Nanobody substitutions at a helical surface of dienelactone hydrolase

The target was a dienelactone hydrolase from Burkholderiaceae, and the site was a largely helical surface with adjoining loops. All structures and binding effects described here were predicted by computation, and none was measured experimentally.

Target sequence: MEFSSRWIDIPAHDGGHFQGYLALPPGGTGPGLLVLQEIFGVNAHIRGVAEQYAAQGYVVLAPDLFWRTSPRLEIGYHGVERVRANELYDQMDKDLALADVSSAAAQLRTLPEIRGKVAAVGFCLGGWLTYAAAAAHVIDIGVSYYGGGIQDALHLADDIVAPMQFHFGEIDPHVPITIASQLRTAFEGRDAEVHTYPEADHGFNCWERETYHPASATLAHERALRFLDQHDLRSMGSAR

Starting nanobody sequence: EVQLVESGGGLVQAGGSLRLSCVASGITLGLALMAWYRQPPGNERDWVATIIGGNTFYADSVKGRFTVSRDNAKNTLYLQMNSLEPEDTATYYCWDVLRGIWGQGTLVTVSS

Residues were numbered sequentially along each chain, without an antibody numbering scheme. In the starting design, the binder's first complementarity-determining region (CDR1) lay against target His13, Leu96 and Ala136, while CDR2 met target Ala99, Ser102, Ser103, Ala136 and Val138. CDR3 reached target His155 and Asp159. From the binder's framework, Tyr37 hydrogen-bonded to target His137 and Asp159, and Trp47 rested on the same histidine.

1. Changing isoleucine 52 to proline in CDR2 improved predicted binding, and this design became the running best. Ile52 had lain against target Ala99 and Ser102, whereas Pro52 kept only the serine contact. Elsewhere, binder Leu33 and Gly54 gained backbone hydrogen bonds to target Asp95 and His13, respectively, and binder Leu98 reached target Lys94. Proline restricts the backbone, so it may have settled the loop in a shape that seated other residues better.

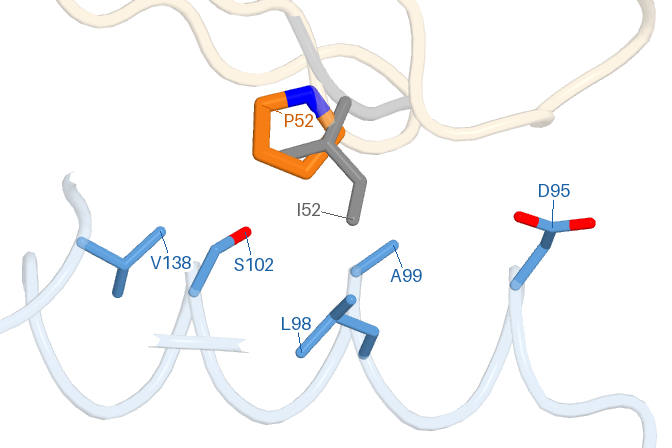
Isoleucine 52 to proline near target Ala99 and Ser102, with the old side chain gray, the new one orange and target residues blue. These views use one predicted model apiece and draw its polar contacts as dashes; the text follows the consensus of the predictions, so the two can differ.

2. Phenylalanine 57 to methionine, together with leucine 98 to methionine, greatly reduced predicted binding. In the running best, Phe57 of CDR2 touched target Ser102 and Val138, and Leu98 of CDR3 nestled among target Lys94, Asp95, Leu98 and Trp128. The variant could not be placed reliably. Flexible methionines may have fitted these surfaces less well, but neither substitution could be blamed individually.

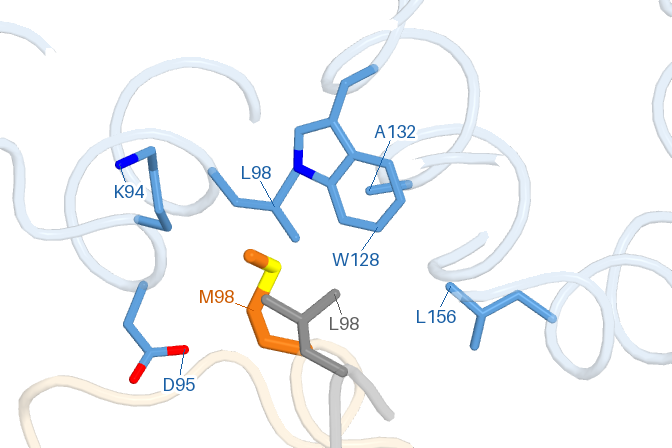
Binder leucine 98 to methionine beside target Lys94, Asp95, Leu98 and Trp128.

3. With leucine 31 changed to glutamine in CDR1, predicted binding was essentially unchanged, and the running best was retained. Gln31 preserved the leucine's contact with target His13 and added one with target Leu96. The position apparently accepted a polar side chain, although the extra contact brought no evident advantage.

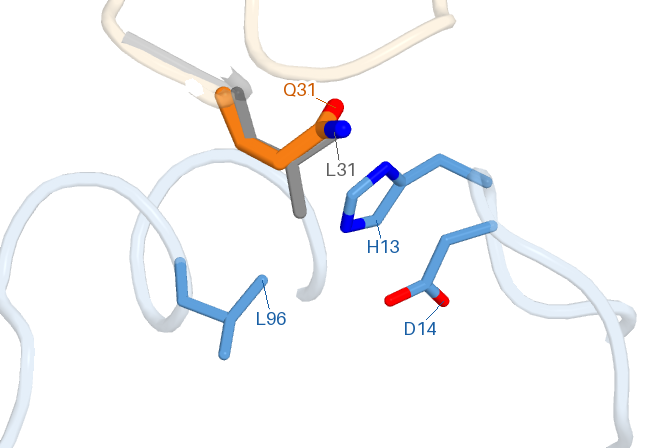
Leucine 31 to glutamine beside target His13, Asp14 and Leu96.

4. The pairing of glycine 53 to tyrosine and glycine 54 to tyrosine was strongly disfavored by the calculation. Gly53 had only grazed target His13 and Ala99, while the Gly54 backbone had hydrogen-bonded to that histidine. No dependable binding arrangement emerged. Two aromatic rings may have crowded this CDR2 turn, or the turn may have needed backbone angles that glycine adopts more easily.

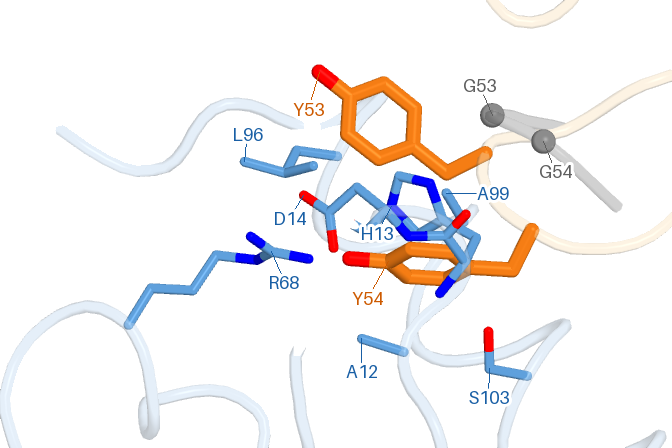
Glycines 53 and 54 to tyrosine, with the variant laid onto the earlier design's pose near target His13 and Ala99.

5. Predicted affinity fell sharply on changing binder leucine 98 to proline, and the binder's placement became uncertain. Proline has neither leucine's reach nor a backbone amide hydrogen. It probably withdrew nonpolar surface from the patch around target Leu98 and Trp128, and it may also have distorted CDR3.

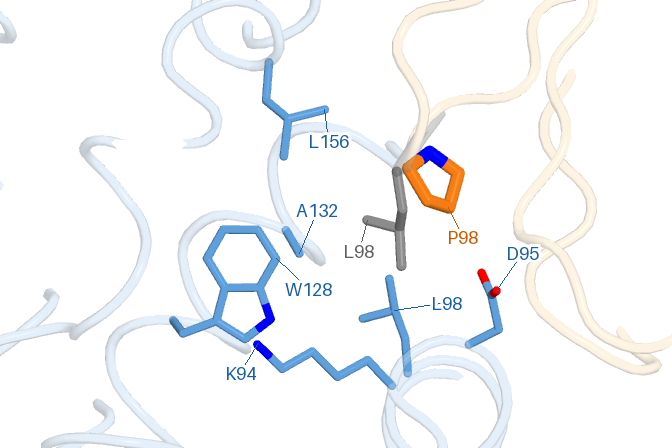
Binder leucine 98 to proline, with the variant laid onto the earlier design's pose near target Leu98, Trp128 and Leu156.

6. Leucine 33 to tryptophan in CDR1 was predicted to be very harmful. Leu33 had fitted against target Leu98 and Ala136 while its backbone bonded to target Asp95. The variant yielded no trustworthy complex, plausibly because the indole ring, though hydrophobic, was too large for that space.

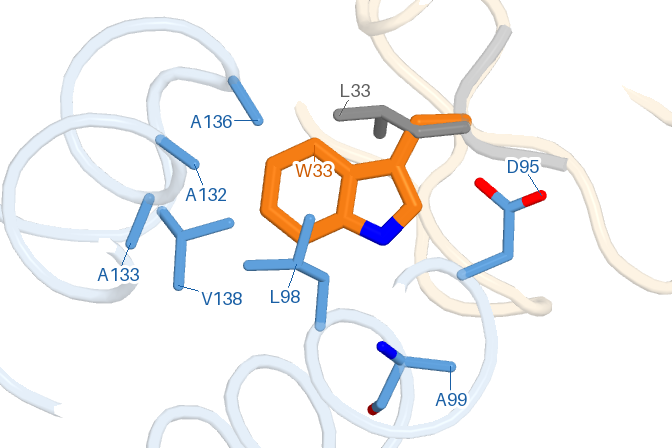
Leucine 33 to tryptophan among target Asp95, Leu98 and Ala136.

7. Glycine 54 to serine was predicted to be harmless but offered no gain, so it was not carried forward. Ser54 kept the backbone hydrogen bond to target His13 and also leaned against that residue. Glycine was therefore not essential here, which suggested that the double tyrosine design had suffered from bulk or from the change at position 53.

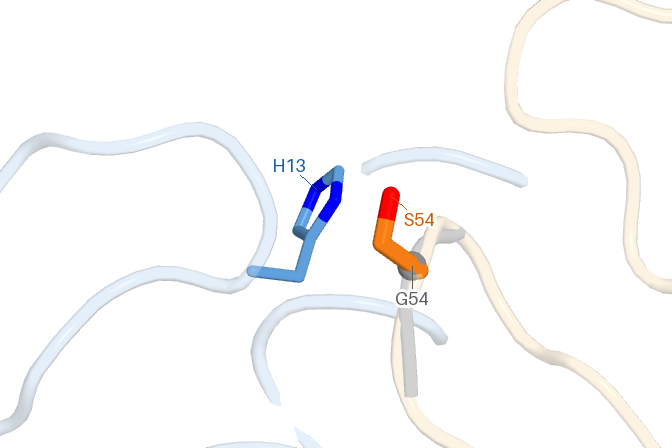
Glycine 54 to serine beside target His13.

8. A design combining phenylalanine 57 to glutamate with valine 97 to glutamine was far inferior by the score. Phe57 had covered target Ser102 and Val138, and the backbone of Val97 in CDR3 had bonded to target His155. A charge beside the target's nonpolar valine may have been costly, but the variant had no reliable pose, and the two effects could not be separated.

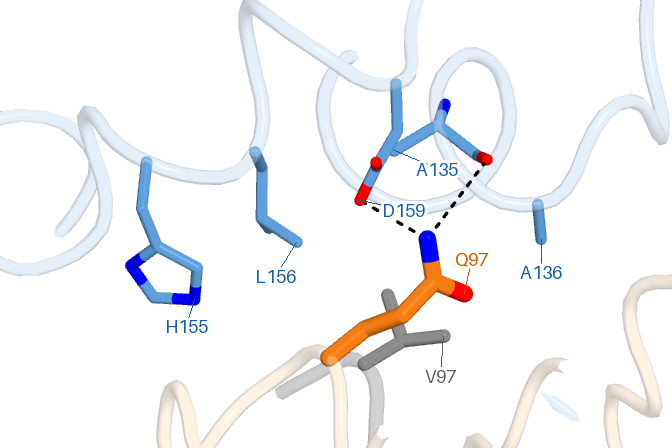
Valine 97 to glutamine near target Ala135, His155 and Asp159.

9. Changing asparagine 55 to tyrosine in CDR2 reduced predicted binding severely. The compact amide of Asn55 had hydrogen-bonded to target Ser102 and Ser103. Tyrosine carries its hydroxyl much farther from the backbone and probably could not reproduce that geometry, although the modelled complex was too uncertain to show this.

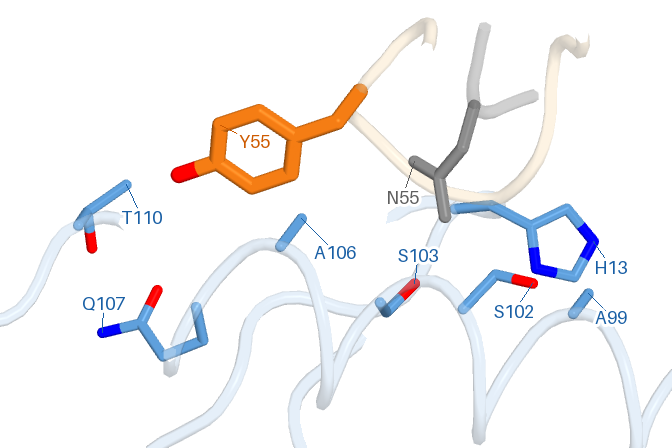
Asparagine 55 to tyrosine near target Ala99, Ser102 and Ser103.

10. The calculation heavily disfavored proline 52 to tyrosine. Pro52 had sat against target Ser102, and no convincing placement was found once it was replaced. Since both isoleucine and proline had been accommodated, the aromatic ring likely exceeded the room between CDR2 and the target helix.

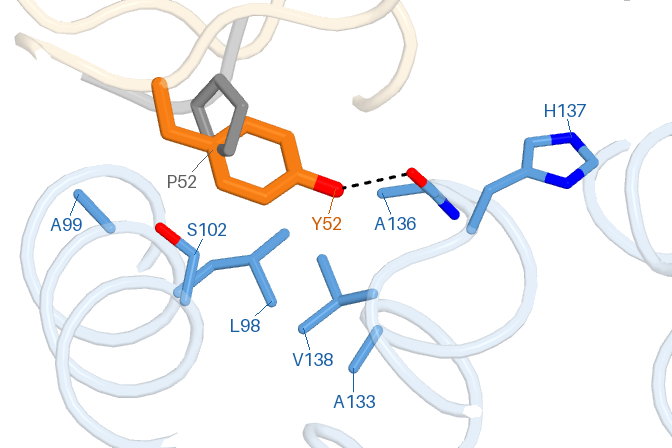
Proline 52 to tyrosine near target Ala99, Ser102 and Val138.

11. When glycine 54 to phenylalanine accompanied arginine 99 to valine, predicted affinity fell steeply. The Gly54 backbone had bonded to target His13, and Arg99 of CDR3 had formed a salt bridge with target Asp95. The variant's binding mode was unresolved. Valine could not supply the positive charge, and phenylalanine may have crowded the turn, so either or both could have been responsible.

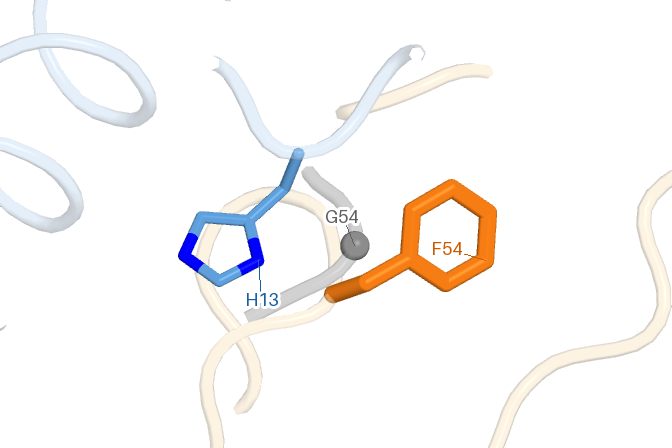
Glycine 54 to phenylalanine beside target His13.

12. Asparagine 55 to aspartate was predicted to be highly harmful. The hydrogen bonds to target Ser102 and Ser103 disappeared, leaving Asp55 only brushing target Ala106. Binder Leu31 and Gly54 also lost their interactions with target His13, and binder Leu33 lost its bond to target Asp95. Because aspartate nearly matches asparagine in size, the added charge or missing amide donor was the likelier cause.

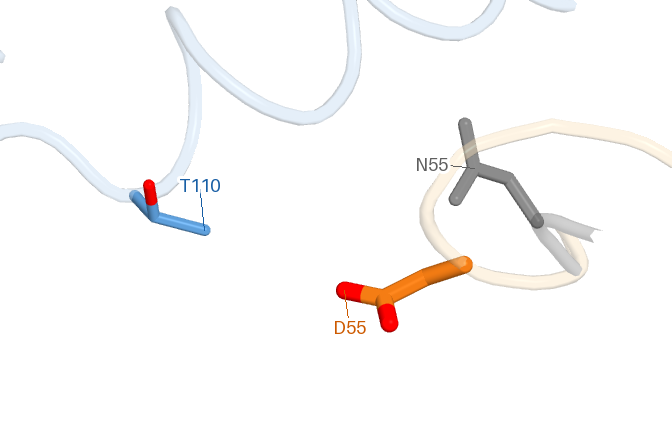
Asparagine 55 to aspartate, with the old binder laid onto the new pose and target Thr110 drawn.

13. Leucine 33 to proline left predicted binding about the same and was not retained. Pro33 touched target Asp95 and Leu98 but lacked the leucine's backbone hydrogen bond and its contact with target Ala136. Binder Tyr37 switched its hydrogen bond from target Asp159 to His137, and binder Trp95 shifted from target His155 to Leu156. Binder Leu31 gained target Leu96, while binder Gly54 lost its bond to target His13. These exchanges appeared to balance.

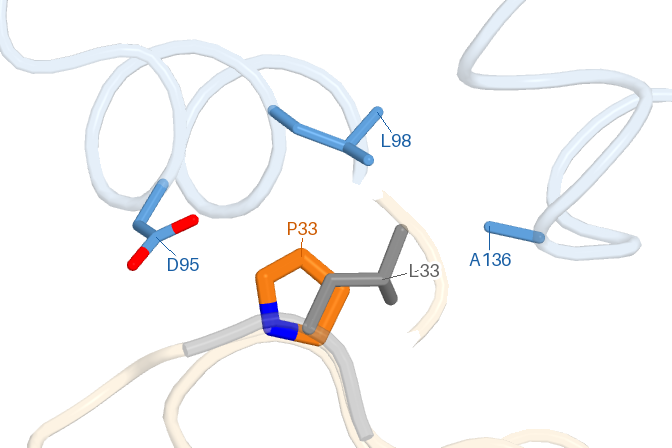
Leucine 33 to proline beside target Asp95, Leu98 and Ala136.

14. Predicted affinity rose greatly with tryptophan 95 to histidine in CDR3, giving a new running best. His95 kept the hydrogen bond to target Asp159 but gave up the tryptophan's contact with target His155. The backbone bond to that target histidine passed from binder Val97 to Leu98, and binder Tyr37 gained a bond to target His137. Binder Leu33 lost its bond to target Asp95, and binder Leu98 its contact with target Lys94. The smaller polar ring may have suited the neighborhood of the target's Asp159, although the contacts alone did not explain so large a gain.

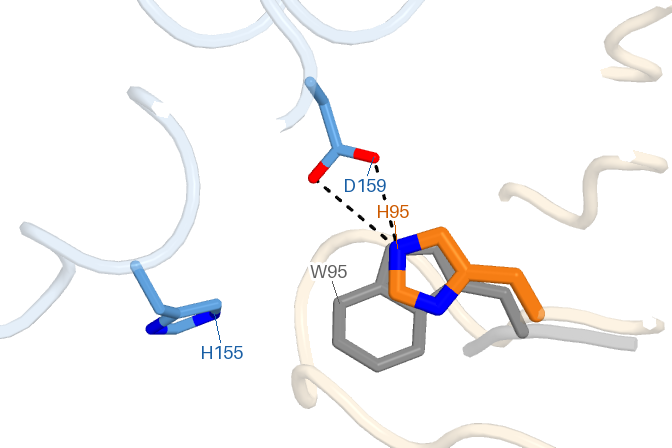
Tryptophan 95 to histidine beside target His155 and Asp159.

15. Leucine 31 to glutamine, combined with phenylalanine 57 to leucine, was favored by the calculation, and both were carried forward. Gln31 kept target His13 but released Leu96, while Leu57 kept target Val138 but released Ser102. Binder Leu33 recovered its backbone bond to target Asp95, and binder Pro52 and Leu98 regained target Ala99 and Lys94, respectively, although binder Tyr37 lost its bond to target Asp159. The earlier neutrality of Gln31 hinted at a role for Leu57, but the background had changed, so neither could be credited alone.

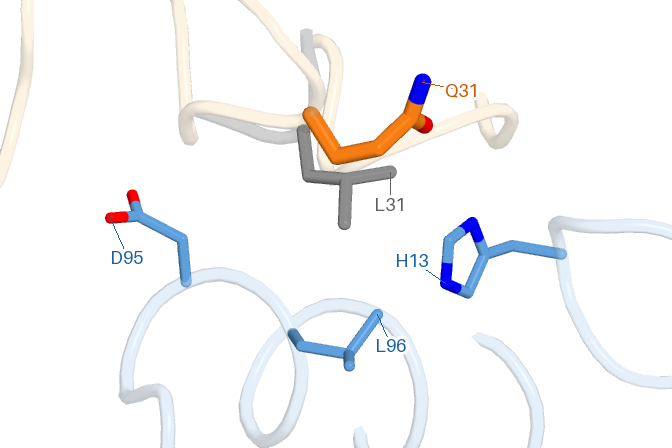
Leucine 31 to glutamine near target His13, Asp95 and Leu96.

The best design overall carried Gln31, Pro52, Leu57 and His95. Its predicted binding was greatly improved over the start, and its interface was modelled with confidence.

Final sequence: EVQLVESGGGLVQAGGSLRLSCVASGITLGQALMAWYRQPPGNERDWVATIPGGNTLYADSVKGRFTVSRDNAKNTLYLQMNSLEPEDTATYYCHDVLRGIWGQGTLVTVSS

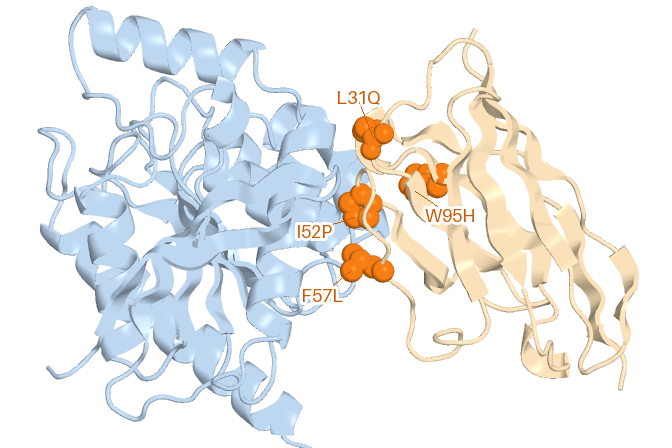
The final complex, with the target pale blue, the binder pale orange and side chains that differ from the start as orange spheres.

For this target, the predictions favored compact side chains, most clearly proline at binder position 52, against the target's Ala99 and Ser102, and histidine at 95, bonded to target Asp159. They also favored keeping the neutral amide of binder Asn55 at the target's paired serines, and binder Leu98 in the patch around target Trp128. Binder position 33 accepted leucine or proline, 54 glycine or serine, and 31 leucine or glutamine, while the better designs held leucine or phenylalanine at 57 against target Val138. The salt bridge from binder Arg99 and the contacts of binder Tyr37, Trp47, Thr50 and Val97 completed the interface, though none was tested alone. The predictions argued against aromatic bulk at binder positions 33, 52 and 55, and probably at 53 or 54, as well as aspartate at 55 and proline at 98.